A phenylalanine near the C-terminus of the target, a bacterial toxin, lay against two helices of a 94-residue minibinder, at one end of a site that ran across a helix and a sheet. Both the structures and the binding outcomes described here were computational estimates, and none was measured.

Target sequence: MRIRLSAAARRDLSGIWSYSAEKWDRAQADRYIRVIADGFDRLAAGTAKSRSADDIRRGYFKLVVGSHVVFYRKGASDVIEVVRILHQQMDFDRHL

Starting binder: EEEEEYSAAFVRRVKFFANNALEIIEFLLEDPDASERNLRRLRRIRARVRRILASPTWSRRIIRRLQRAHEEFIAFLNRDDDEEEEEEEEEEEQ

The binder's first helix ran from that phenylalanine, target F92, toward target R57, while its third lay along target L86 to M90. Each candidate carried mutations in the binder and was compared with the parent sequence, the best design up to that point.

The first candidate carried R13H, in the first helix, where arginine had formed a salt bridge with target E22. The mutation was predicted to improve binding and was kept. Histidine hydrogen-bonded to E22 and rested against target S18 and Y19, suggesting that a compact polar ring suited this surface.

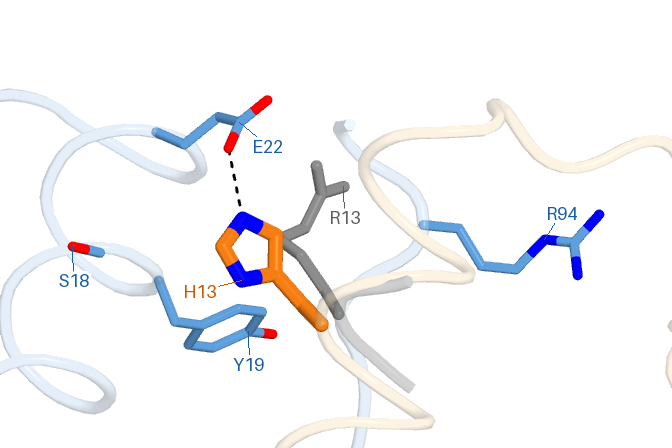
R13H beside target S18, Y19 and E22, with the old side chain gray, the new one orange and target residues blue. Each close-up shows one of several predicted models, with close polar atoms joined by dashes; the text follows the consensus of the predictions, so the two can differ.

E4S altered a loop residue with no lasting target contact, and its partner N20Y replaced a first-helix asparagine hydrogen-bonded to target D12 and the I85 backbone. Together they were expected to hurt binding severely and were dropped. No reliable pose emerged. Position 20 was the likelier cause, though this pair could not establish that.

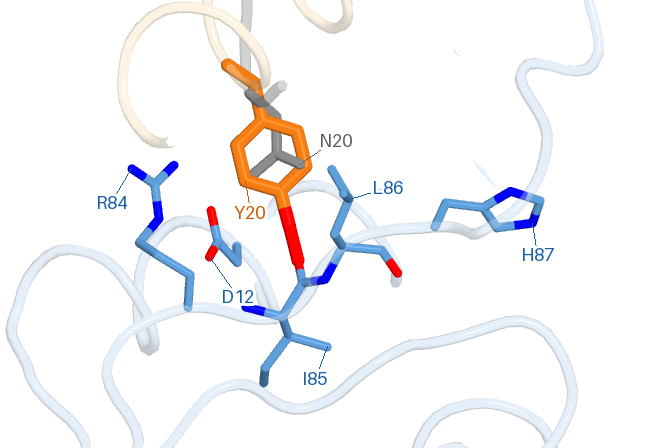
N20Y near target D12, R84 and I85.

H13V exchanged the ring that touched target S18, Y19 and E22 for a small branched side chain. Binding was predicted to be impaired, so histidine stayed. The complex could not be modelled confidently, perhaps because valine offers no hydrogen bond and favors helices poorly.

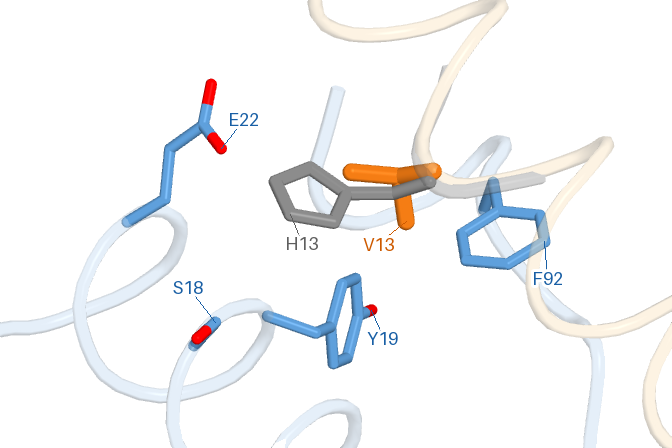
H13V near target S18, Y19 and E22.

Further along the first helix, I24V trimmed a side chain seated on target F71, R84 and L86. This was expected to help, and it entered the parent sequence. Valine touched the same residues, so the contacts did not explain the gain.

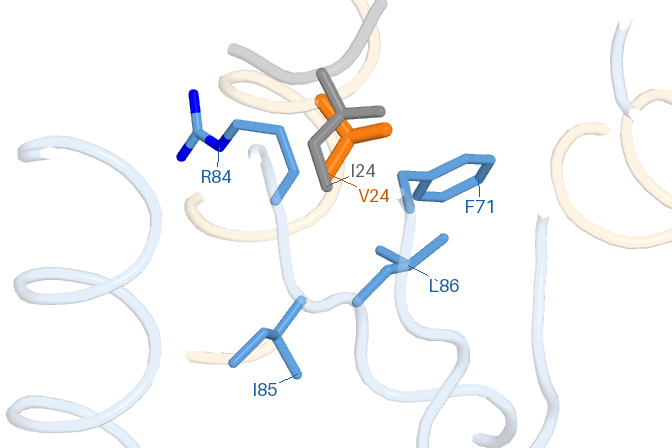
I24V against target F71, R84 and L86.

F10M and F17Y changed two first-helix rings, one lying on target F92 and the other on target H87 and M90. The candidate was predicted to impair binding and was set aside. Its placement was uncertain; either losing a ring or burying a hydroxyl might have been responsible.

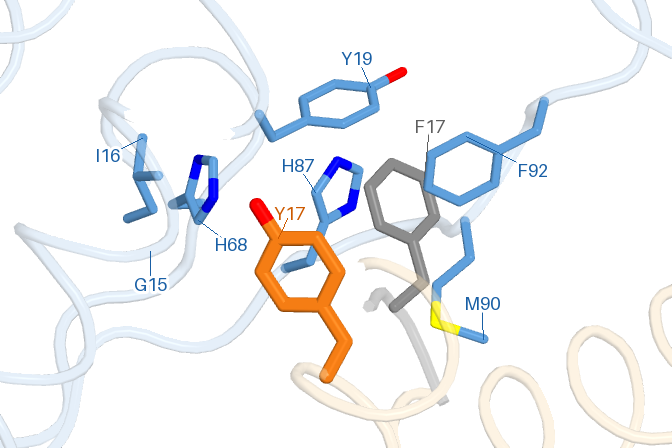
F17Y among target Y19, H87, M90 and F92.

Next came F27Y with Q67M. In the first helix, F27 had touched target R57, Y60, V83 and R84, with a backbone hydrogen bond to R57; in the third, Q67 had bonded to the target M90 backbone. A large loss of binding was predicted, and neither mutation was kept. With no dependable pose, their effects could not be separated.

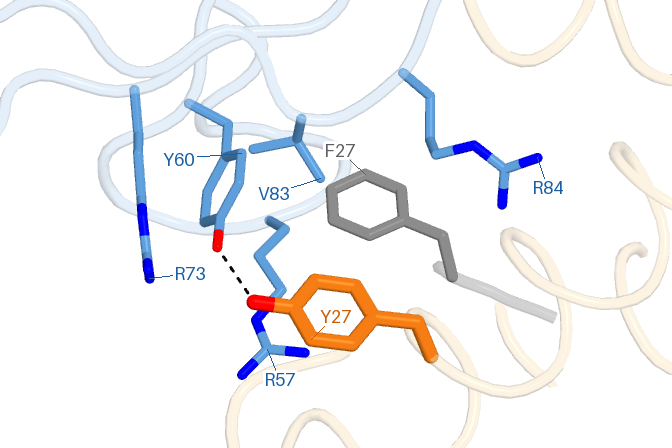
F27Y near target R57, Y60, V83 and R84.

L66G removed a third-helix side chain that leaned on target M90. It was expected to hurt, and leucine remained. Glycine only grazed M90, and its flexibility may also have loosened the helix.

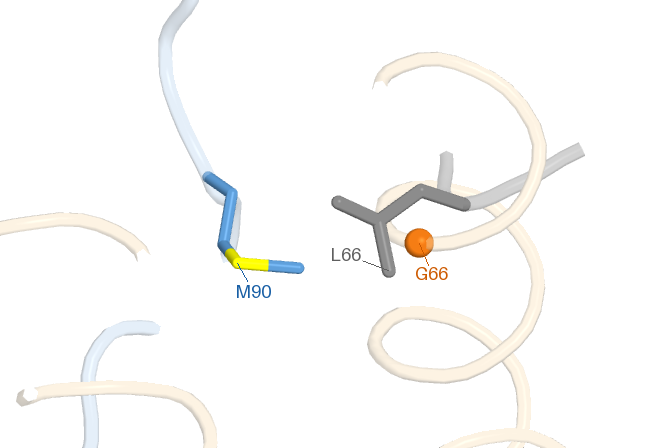
L66G beside target M90.

H13M put a flexible nonpolar chain where histidine rested on target Y19. The mutation was predicted to impair binding and was discarded. Methionine kept Y19 and reached target F92, but like valine it lacked a polar group for target E22, a possible reason that both fared worse than histidine.

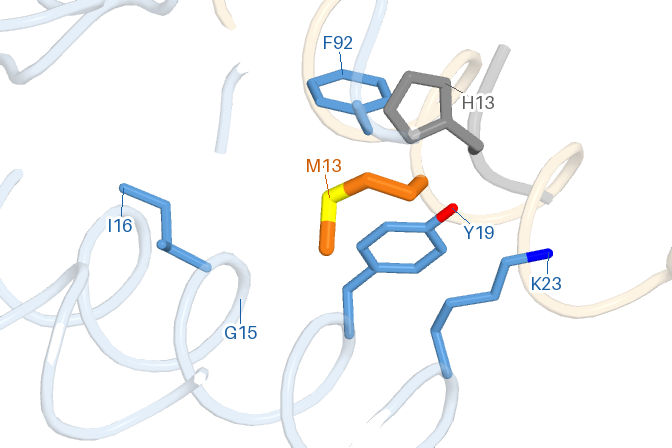
H13M near target Y19 and F92.

Q67F replaced the glutamine bonded to the target M90 backbone. Predicted binding was essentially unchanged, and the parent sequence stood. Phenylalanine lay against M90, so packing may have made up for the missing hydrogen bond.

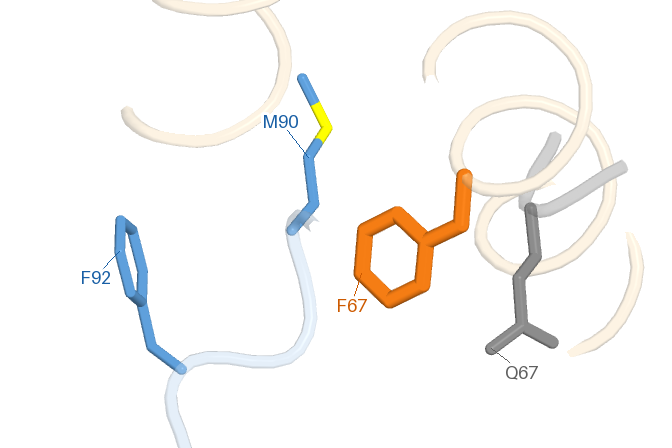
Q67F near target M90 and F92.

F27M replaced the ring on target R57, Y60, V83 and R84, while D81K reversed a fourth-helix charge that had no persistent target contact. The pair was predicted to improve binding, and both were carried forward. Methionine kept the backbone bond to R57 and packed on target Y60 and F71; lysine just brushed target D55. A more adaptable side chain or a better charge match could each have contributed.

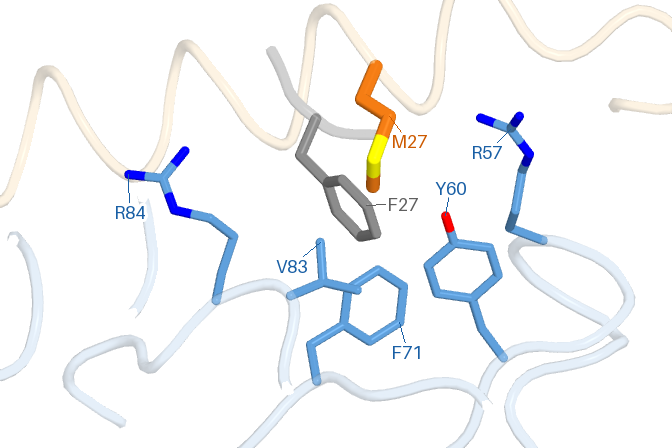
F27M among target R57, Y60, F71 and V83.

At the end of the third helix, N78L replaced an asparagine that only skimmed target R51, K62, V69 and Q88. It was expected to help and joined the parent sequence. Leucine settled against target V64, V69 and Q88, and its backbone hydrogen-bonded to R51. The two valines probably made better neighbors for a hydrocarbon than for an amide.

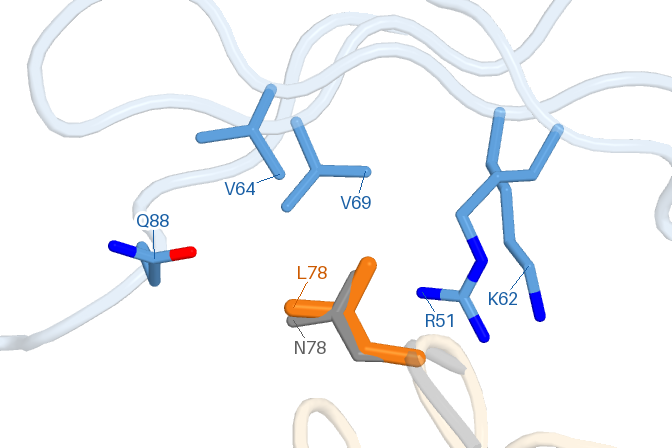
N78L among target R51, V64, V69 and Q88.

Q67R introduced a charge where glutamine packed on target M90 and bonded to its backbone. It was expected neither to help nor to hurt, and was not adopted. Arginine kept the packing without the bond, again suggesting that the bond was dispensable.

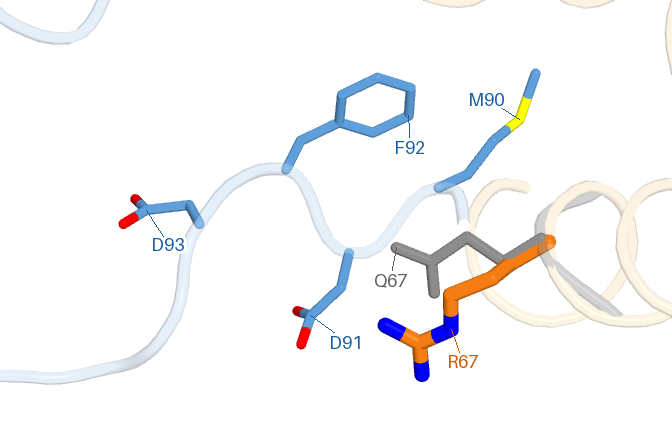
Q67R near target M90, D91 and F92.

In the second helix, N38T changed a residue hydrogen-bonded to the target D55 backbone. The prediction was for impaired binding, so asparagine was retained. Threonine made no lasting target contact, probably because it was too short to reach.

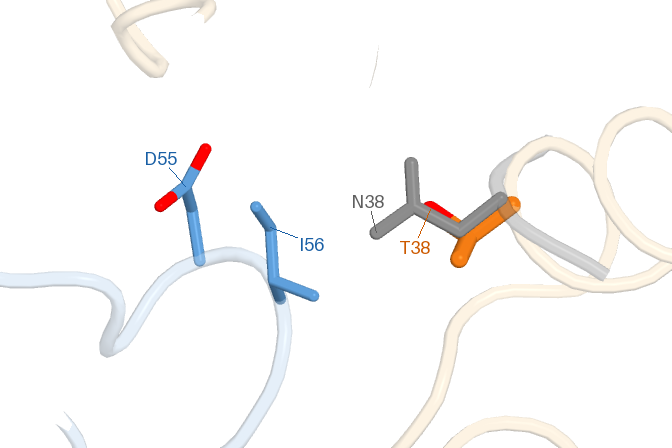
N38T near target D55 and I56.

P56R fell in a binder loop with no regular target contact. Predicted binding hardly moved, and proline stayed. Arginine also remained clear of the target, consistent with a position outside the interface.

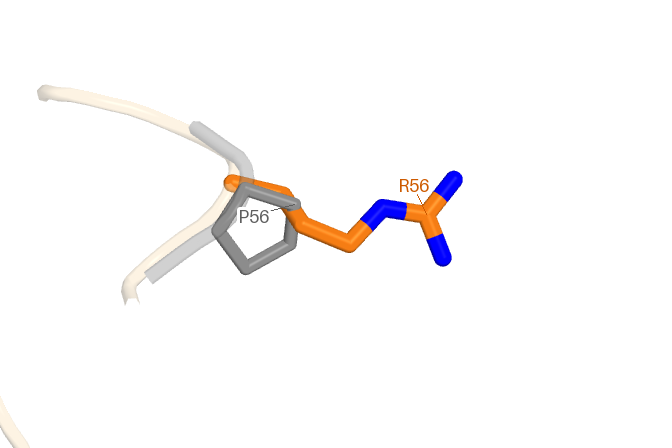
P56R, with no target residue close enough to be drawn.

Q67R, at the glutamine on target M90, was then combined with I74V, which shortened a third-helix residue touching target L86 and Q88. The candidate was expected to bind about as well as the parent sequence and was not taken up. Arginine again lay on M90, while valine kept Q88 but lost L86, apparently at little cost.

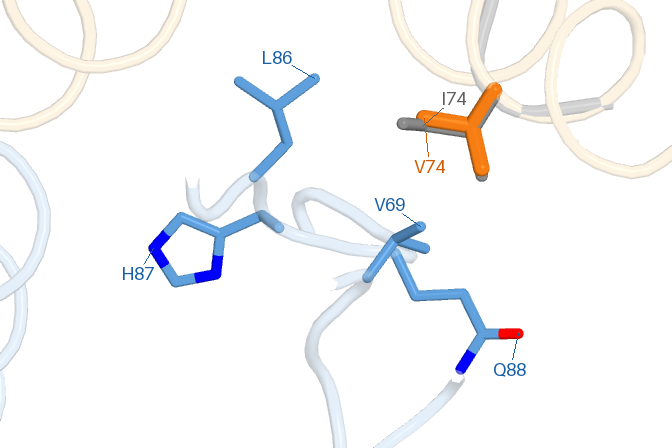
I74V near target L86 and Q88.

F10Y added a hydroxyl to the ring lying against target Y19, F92 and H95. No appreciable change in binding was predicted, and phenylalanine was left in place. Tyrosine lost H95 but kept Y19 and F92, which perhaps sufficed.

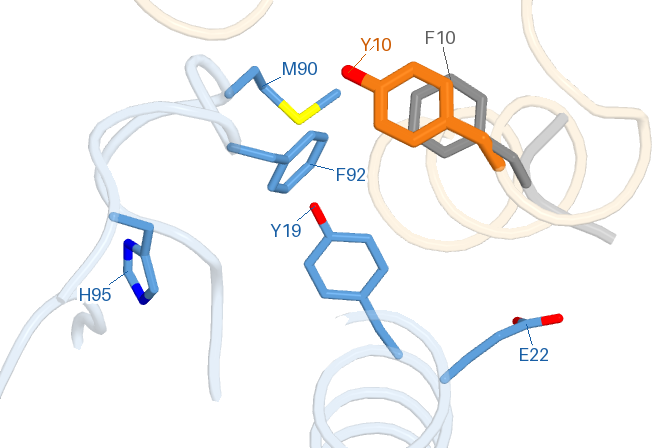
F10Y among target Y19, F92 and H95.

N20Y was tried alone, at an asparagine now hydrogen-bonded to target D12 and R84. It was predicted to impair binding greatly and was rejected. Again no reliable pose was found. The bulky ring probably could not fit this polar spot or reproduce the amide's bonds, which would also account for the earlier result with E4S.

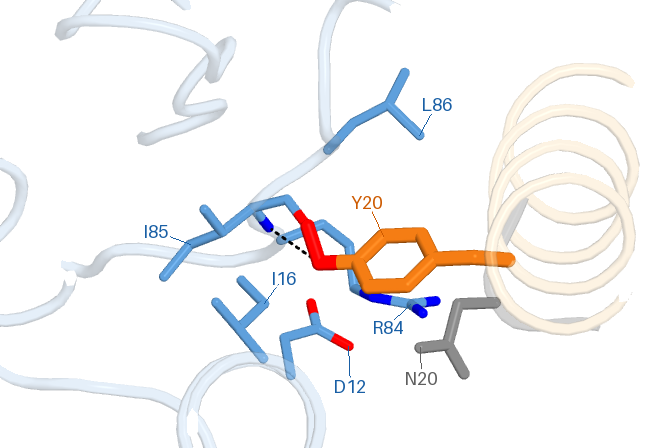
N20Y near target D12, I16 and R84.

The best design overall was the N78L candidate, carrying R13H, I24V, F27M, N78L and D81K. Its interface was modelled with confidence, and it was predicted to bind far better than the starting binder.

Final binder: EEEEEYSAAFVRHVKFFANNALEVIEMLLEDPDASERNLRRLRRIRARVRRILASPTWSRRIIRRLQRAHEEFIAFLLRDKDEEEEEEEEEEEQ

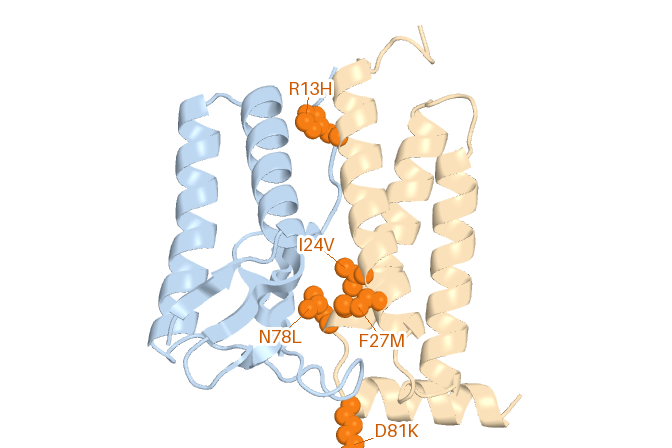
The final complex, with the target pale blue, the binder pale orange and side chains that differ from the start as orange spheres.

The predictions favored nonpolar packing held in place by polar contacts. On the target's sheet, they favored leucine at binder position 78 against target V64 and V69, and valine over isoleucine at 24 against target F71 and L86. Methionine at 27 was favored too, though only tested alongside lysine at 81. Around target Y19, M90 and F92, the modelled interface rested on aromatic rings at binder positions 10 and 17, with either phenylalanine or tyrosine acceptable at 10.

Among the polar positions, the predictions favored histidine at binder position 13 for target Y19 and E22, asparagine at 20 for target D12 and R84, and asparagine at 38 for the target D55 backbone. Binder positions 56, 67 and 74 tolerated some variation. The changes to avoid were tyrosine at 20 above all, then valine or methionine at 13, threonine at 38 and glycine at 66, along with the pairs F27Y with Q67M and F10M with F17Y.